The target was an HTH tetR-type domain-containing protein from Actinomycetes.

Target sequence: MGTRDRAMDAAVELLGSHGLRALTHRRIDVAAGLPQGSTSNHFRTRAQLLQGVVEHLVAMEQAVFDAEERPQSIDGLVDALCTFIDLATGAQRTVTAARLALFVEAIHDHQVRDVLARGREHMEEWAAETVQSVGLPEPVITARRVMWQVEGIILQRLALGGERLSAEAEASLRACLGSDD

Starting nanobody, numbered sequentially along the chain: EVQLVESGGGLVQPGGSLRLSCAASGFTFGLLATAWFRQAPGKEREGVSGINLFSGNTYYADSVKGRFTISSDNAKNTVYLQMNSLRPEDTAVYYCARASNFLLLGVPEEDFDYWGKGTLVTVSS

The two are predicted to dock like this:
Amino acid sequence: MGTRDRAMDAAVELLGSHGLRALTHRRIDVAAGLPQGSTSNHFRTRAQLLQGVVEHLVAMEQAVFDAEERPQSIDGLVDALCTFIDLATGAQRTVTAARLALFVEAIHDHQVRDVLARGREHMEEWAAETVQSVGLPEPVITARRVMWQVEGIILQRLALGGERLSAEAEASLRACLGSDD
Amino acid sequence: EVQLVESGGGLVQPGGSLRLSCAASGFTFGLLATAWFRQAPGKEREGVSGINLFSGNTYYADSVKGRFTISSDNAKNTVYLQMNSLRPEDTAVYYCARASNFLLLGVPEEDFDYWGKGTLVTVSS
Repeated sequence: MGTRDRAMDAAVELLGSHGLRALTHRRIDVAAGLPQGSTSNHFRTRAQLLQGVVEHLVAMEQAVFDAEERPQSIDGLVDALCTFIDLATGAQRTVTAARLALFVEAIHDHQVRDVLARGREHMEEWAAETVQSVGLPEPVITARRVMWQVEGIILQRLALGGERLSAEAEASLRACLGSDD
Repeated sequence: EVQLVESGGGLVQPGGSLRLSCAASGFTFGLLATAWFRQAPGKEREGVSGINLFSGNTYYADSVKGRFTISSDNAKNTVYLQMNSLRPEDTAVYYCARASNFLLLGVPEEDFDYWGKGTLVTVSS
């Protein structure tokens, strides 16, 4: 385990807990329990720091999805999606908030956008393979529909403080998959 | 729903070894922080060891450093605690727990959202 990875873990936590303005070399060192100057040794500028943070977050999320077992049924897929939403808005809310902050930054920062876009492509491929594996037609279009719905539910819950509406989320996801028919 | 099942507990002589396993089932989606806690009878539950499955960061309580080793098998969604040189004071129910992906400075109990039911380790002659 290296100093760089410890700094990047702390950076994601700071970004998700306190927003982009809190993301500074000094605050990362403090949050990570690192000597002053440790983060600047790896990332000399704010632009380099931000690039490193978004790369770390995307790599972490790709590893998470690569490690998950692929659902083998429509019911399993719906359960997986509901579980993901609950985790993203609960135990994983800090990482989710960091991702959303970076998505907003990507509107104006092409380097951030390019990293996020590559991560999105990998997630779309994983999702399409999963839709196909449970026997649903048009896996690319279906996966995209599901991803849009999942992201919308997550954003609403995090930004607006909405309560968990598990039955409503489940019904919405089944509709996106075309399985309510 | 995430479920954690510990196994590998039992009776062992002082100086002996045990390996605990924590198998996760259900979808874990980024619950990358995994830790072992223990609770001796009449005592508060305490953090023993933890691992971040992505960054590789590990934590060991001073009382077990050098004797216990935490590791993972991501393909089996299982985390292990190898306990060597066991002492009578290691006797406790050992719990596996999972939380978000950050183990920056320790394993505070309040940061962990999902818990197993525990496995008993008894170290005695």

All structures and effects on binding were computed predictions, not measurements.

The first candidate changed the binder's Thr28 to Phe in CDR1 and Ser100 to Gln in CDR3, and was predicted to bind less strongly than the starting parent. Thr28 had hydrogen-bonded to target Glu68 through both backbone and side chain, while Ser100 lay against target Gln92. Phenylalanine lacks threonine's hydroxyl, a possible cost, but the candidate had no reliable pose to check.

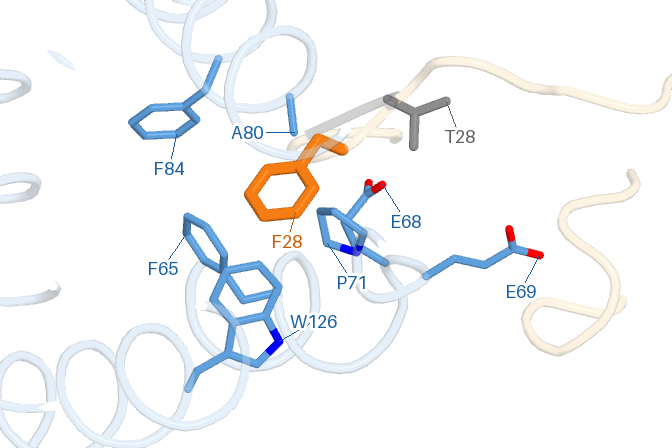
Thr28 to Phe, overlaid on the parent's pose near target Phe65, Glu68 and Phe84, with the old side chain gray, the new one orange and target residues blue. In every panel, a dashed line is a polar contact in that particular model; a bond that most other predictions lack is treated as absent in the text.

For Phe29 to Tyr in CDR1 with Phe54 to Tyr in CDR2, the predicted binding outlook was negative. In the parent, Phe29 sat among target Phe65, Glu68, Ala80, Phe84 and Leu87, and Phe54 covered target His56, Ala59, Met60 and Ala63. These largely nonpolar patches may accommodate an added hydroxyl poorly, though neither tyrosine could be placed with confidence.

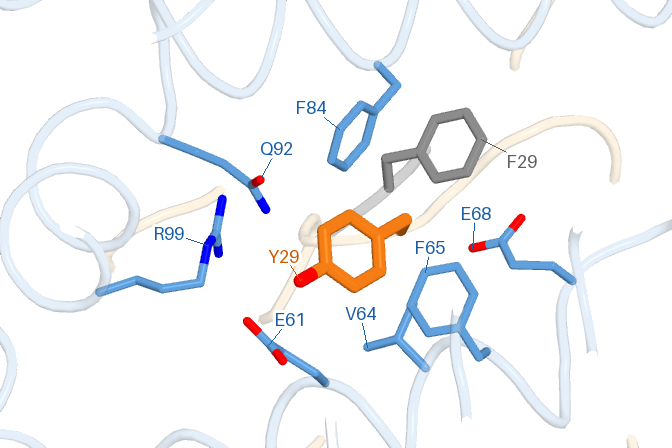
Phe29 to Tyr, among target Phe65, Glu68 and Phe84.

By the model's reckoning, Asn52 to Leu in CDR2 with Leu104 to Tyr in CDR3 made a weaker binder than the parent. Asn52 had only grazed target Asp9, and Leu104 had rested on target Ala10. With the new pose uncertain, these modest contacts did not explain the loss.

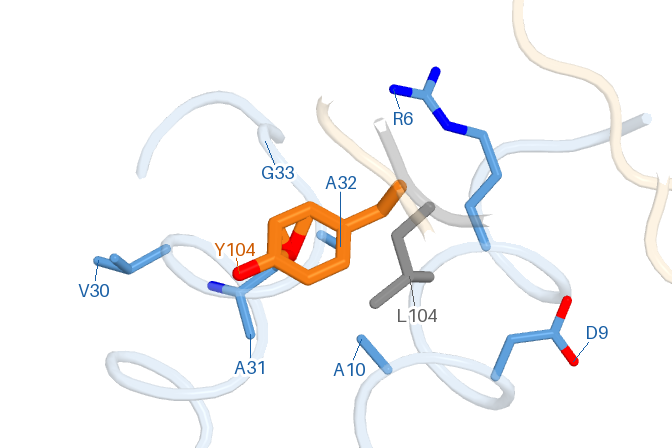
Leu104 to Tyr, near target Arg6, Asp9 and Ala10.

With Gly30 changed to Ala in CDR1 and Phe54 to Val, the nanobody was expected to bind less strongly. Gly30's backbone had hydrogen-bonded to target Gln92. A methyl group might have disturbed that geometry, or valine might have covered too little of the helix beneath Phe54. No dependable pose emerged to distinguish these possibilities.

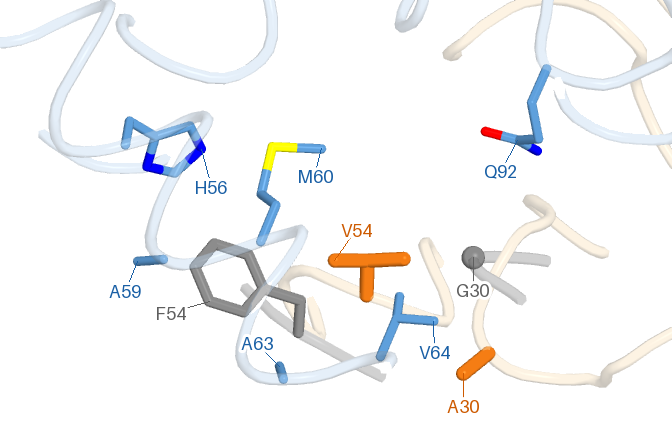
Phe54 to Val and Gly30 to Ala, with target His56, Met60 and Gln92.

The computed outlook for Leu32 to Ala in CDR1 with Tyr114 to Met in CDR3 was unfavorable. Leu32 had packed against target Met60 and Val64, and Tyr114 against target Leu87. The binding mode was unresolved, but the smaller side chains plausibly gave up hydrophobic contact.

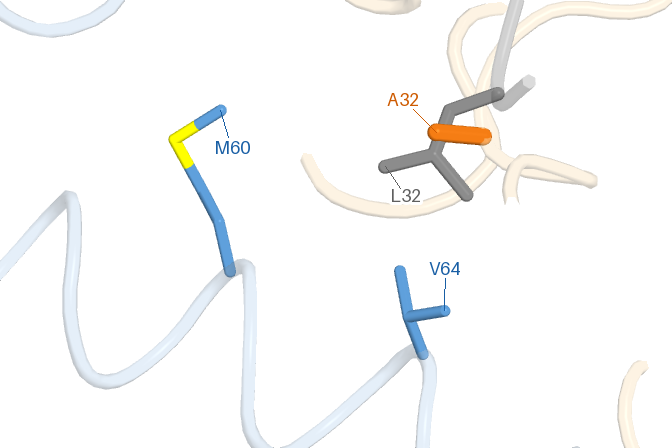
Leu32 to Ala, beside target Met60 and Val64.

The model rated Ala33 to Val in CDR1 with Asn57 to Val in CDR2 a stronger binder than the parent. Asn57 had touched target Met1 and hydrogen-bonded to Asp9; Val57 instead lay against target Asp5 and Arg6, whose side-chain carbons can support nonpolar packing. Position 33 made no steady contact before or after, although an indirect contribution remained possible. This candidate became the parent.

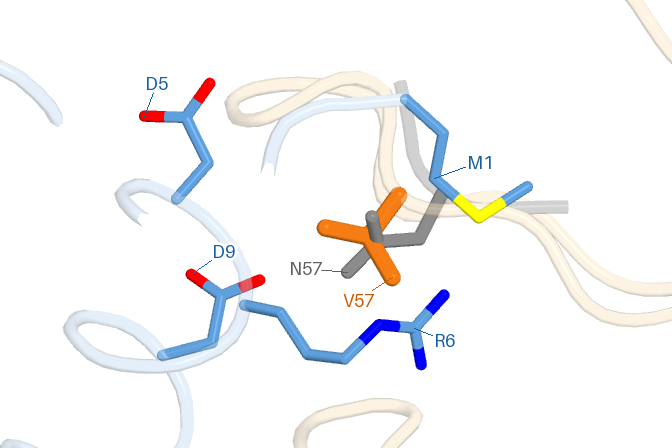
Asn57 to Val, with target Met1, Asp5, Arg6 and Asp9.

Changing Thr28 to Ser and, in CDR3, Leu105 to Ile was predicted to weaken binding. Serine retains a hydroxyl like the one Thr28 offered target Glu68, and Leu105 had merely brushed target Ala31, Ala32 and Gly33. The candidate could not be positioned reliably, and the old contacts offered no clear explanation.

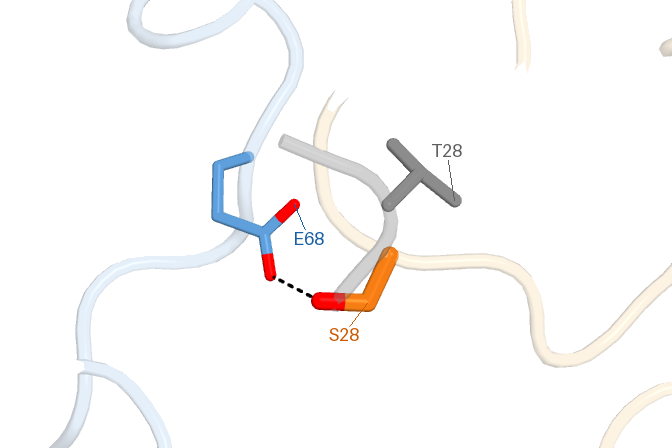
Thr28 to Ser, beside target Glu68.

For Leu32 to Arg with Ser55 to Tyr in CDR2, the predicted outlook was strongly negative. Arginine brought a charge to a position that had faced nonpolar target Met60 and Val64. Tyrosine replaced a small residue that had touched target Asp5 and hydrogen-bonded to Asp9. Either burial of charge or crowding could have been responsible, but there was no trustworthy pose to inspect.

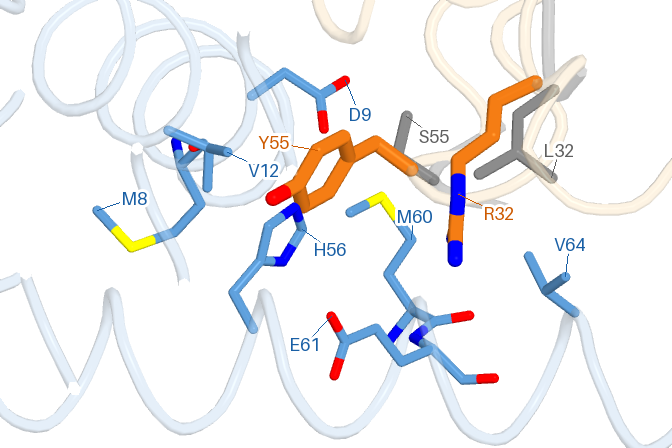
Ser55 to Tyr and Leu32 to Arg, overlaid on the parent's pose near target Asp9, Met60 and Val64.

By the model's estimate, Leu31 to Gly in CDR1 with Ser100 to Leu made a much stronger binder than the parent. Leu31 had packed on target Leu87, whereas Gly31 only skimmed Gln92. Leu100 gave up serine's hydrogen bonds to the backbone of target Ala91 and Gln92, but packed against Leu87 and Ala91 and bonded to Gln92 through its own backbone. Contact with Leu87 thus passed from CDR1 to CDR3, suggesting that the substitutions worked together.

The pose also shifted. Binder Phe102 gained target Val64 and Gln92, and binder Leu103 gained Asp9, while binder Phe27 left Ala80 and Thr28 lost its hydrogen bonds to Glu68. Both substitutions were carried forward.

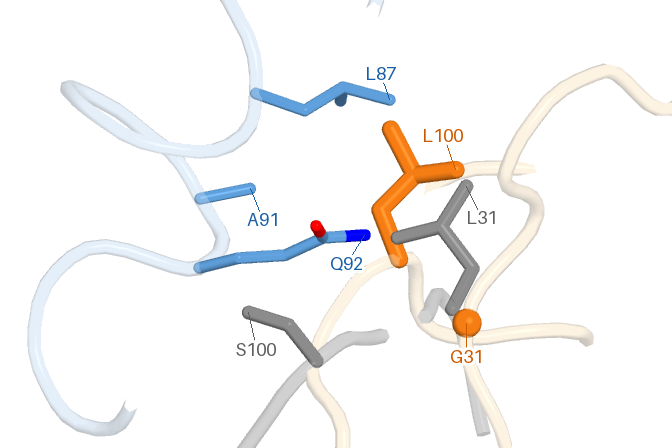
Ser100 to Leu and Leu31 to Gly, with target Leu87, Ala91 and Gln92.

With Phe29 changed to Thr and CDR3's Phe102 to Arg, the binder was expected to hold the target less strongly. Thr29 kept the backbone hydrogen bonds to target Glu68 and Gln92 and touched Val64, but lost Phe65 and Ala80. Arg102 formed a salt bridge with target Glu13, leaving the site on Met60, Val64, Gln92 and Val95. Binder Asn101 gained contacts while Leu32 and Leu100 lost some. The new interactions apparently did not repay the lost hydrophobic packing.

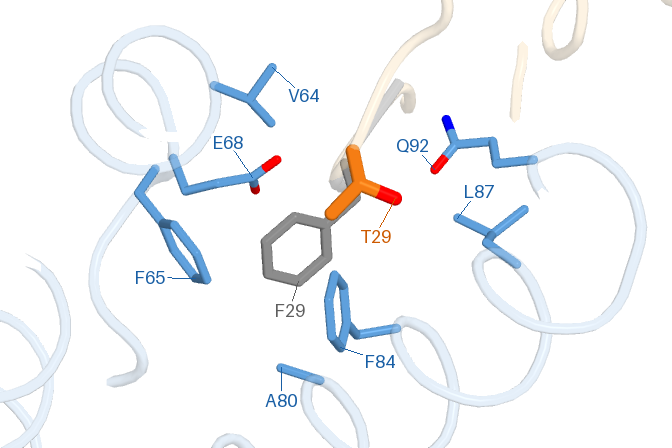
Phe29 to Thr, among target Val64, Phe65, Glu68 and Phe84.

The modelled outlook for Leu32 to Tyr with Val57 to Glu was sharply negative. Tyrosine may have been too bulky for leucine's place on target Met60 and Val64. Glutamate, replacing a valine that lay on target Asp5 and Arg6, may have been repelled by Asp5 and Asp9. Without a settled pose, both explanations remained tentative.

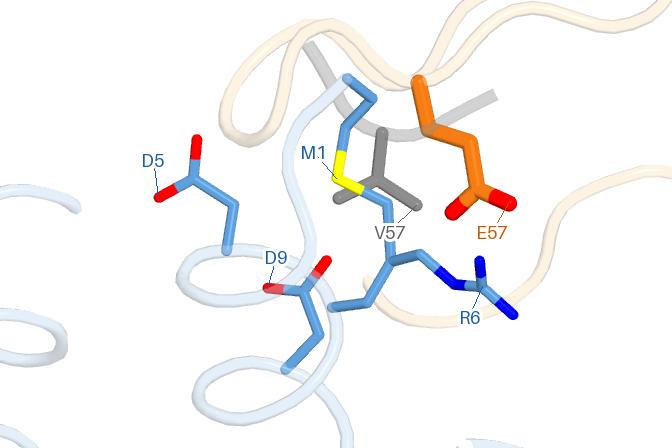
Val57 to Glu, near target Asp5, Arg6 and Asp9.

The model judged Phe54 to Tyr with Leu103 to His in CDR3 a far weaker binder than the parent. Leu103 had spanned target Asp9, Val12, Glu13, Met60 and Val95, and Phe54 also touched Met60. The new arrangement was unclear, but both substitutions added polarity around that methionine, which may have been costly.

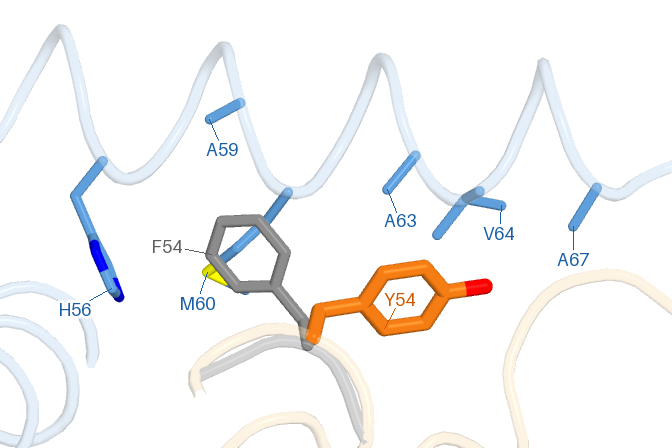
Phe54 to Tyr, with target His56, Ala59, Met60 and Ala63.

Changing Ala99 to Ser and Phe102 to Met, both in CDR3, was predicted to strengthen binding. Met102 kept phenylalanine's contacts with target Met60, Val64, Gln92 and Val95, and neither residue at 99 had a lasting target contact. Flexible methionine may have fitted better, or serine may have influenced the loop; the contacts did not settle it. This candidate became the parent.

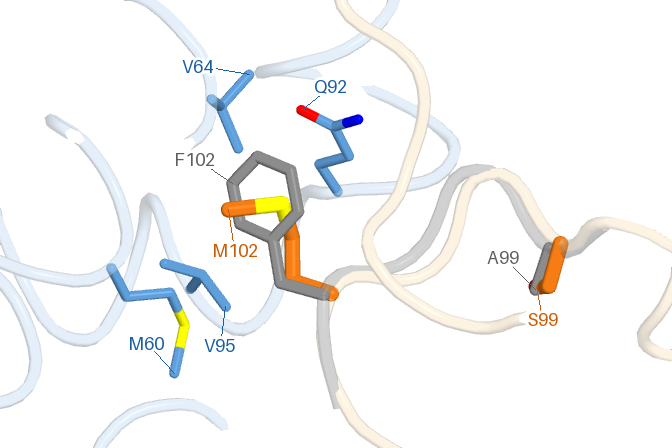
Phe102 to Met and Ala99 to Ser, with target Met60, Val64, Gln92 and Val95.

For Gly56 to Arg in CDR2 with Met102 to Tyr, the predicted outlook was neutral. Position 56 did not steadily engage the target in either form. Tyr102 occupied methionine's site and added a hydrogen bond to target Gln92, without evident net benefit. The parent was retained.

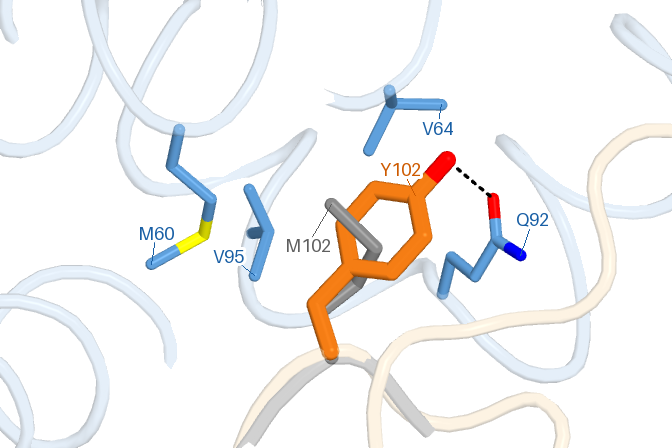
Met102 to Tyr, among target Met60, Val64, Gln92 and Val95.

By the model's reckoning, Phe54 to Ser with Ser55 to Gly made a much weaker binder than the parent. Ser54 barely reached target Ala63, leaving the rest of phenylalanine's patch, and Gly55 lost the hydrogen bond to target Asp9. Binder Leu32 also lost target Met60. New contacts from binder Thr28, Leu104 and Leu105 evidently did not compensate.

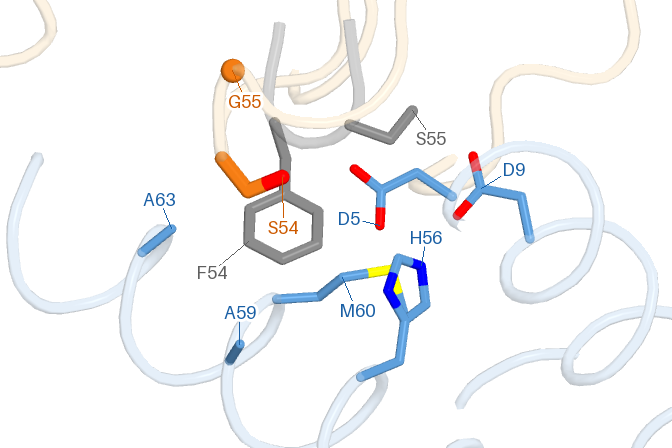
Phe54 to Ser and Ser55 to Gly, with target Asp9, His56, Met60 and Ala63.

With Leu100 changed to Gly and Met102 to Trp, the nanobody was predicted to bind far less strongly. Gly100 kept the backbone hydrogen bond to target Gln92 but lost Leu87, and binder Val57 slipped off target Asp5. Trp102 retained methionine's contacts, adding target Glu61 and a hydrogen bond to Gln92. The missing leucine seemed the likelier cause, though tryptophan's bulk could have contributed.

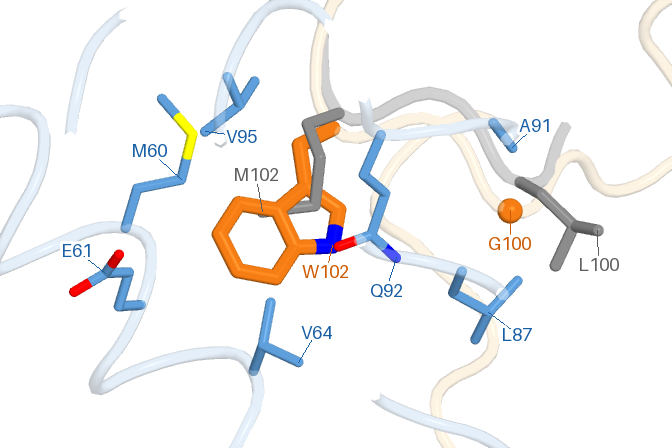
Met102 to Trp and Leu100 to Gly, with target Met60, Glu61, Leu87 and Gln92.

The computed outlook for Met102 to Tyr with Val107 to Leu in CDR3 was neutral. Tyr102 again kept the packing and hydrogen-bonded to target Gln92, while position 107 had no steady contact either way. Similar results with different partner substitutions suggested that tyrosine and methionine were about interchangeable here. The parent stayed unchanged.

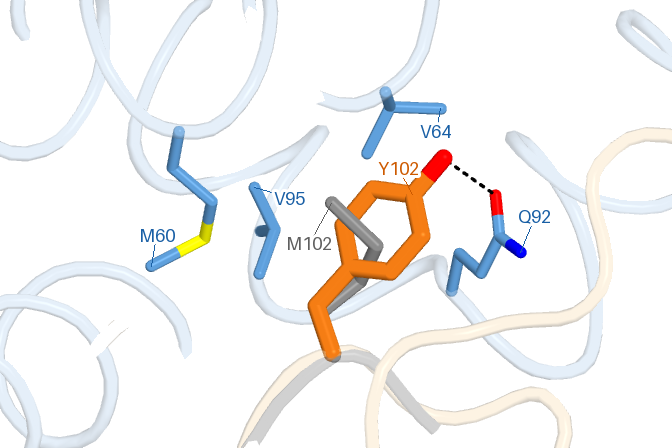
Met102 to Tyr, beside target Met60, Val64, Gln92 and Val95.

The best design combined Leu31 to Gly, Ala33 to Val, Asn57 to Val, Ala99 to Ser, Ser100 to Leu and Phe102 to Met. It was predicted to bind far better than the start, with moderate confidence in its modelled interface.

Final sequence: EVQLVESGGGLVQPGGSLRLSCAASGFTFGGLVTAWFRQAPGKEREGVSGINLFSGVTYYADSVKGRFTISSDNAKNTVYLQMNSLRPEDTAVYYCARSLNMLLLGVPEEDFDYWGKGTLVTVSS

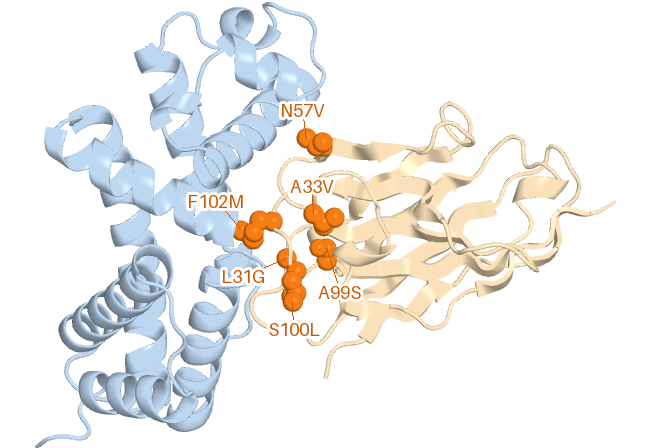
The final complex, with the target pale blue, the binder pale orange and side chains that differ from the start as orange spheres.

Overall, the predictions favored hydrophobic coverage of the target's helices. The binder's Phe29 lay on target Val64, Phe65, Ala80 and Phe84, and its Phe54 on His56, Ala59, Met60 and Ala63. Binder leucines at 32 and 103, with methionine or tyrosine at 102, gathered around target Met60. Leucine at 100, paired with glycine at 31, covered target Leu87, and valine at 57 rested on Asp5 and Arg6. Hydrogen bonds supplemented this packing, from binder Ser55 to target Asp9, from the Phe29 backbone to Glu68 and Gln92, and from the Leu100 backbone to Gln92.

The predictions disfavored candidates that shrank the binder's Phe29, Leu32, Phe54 or Leu100, added polarity at 29, 54 or 103, replaced Ser55, or put arginine at 32 or 102 or glutamate at 57. Because every candidate carried a pair of substitutions, these preferences at individual positions remained inferences.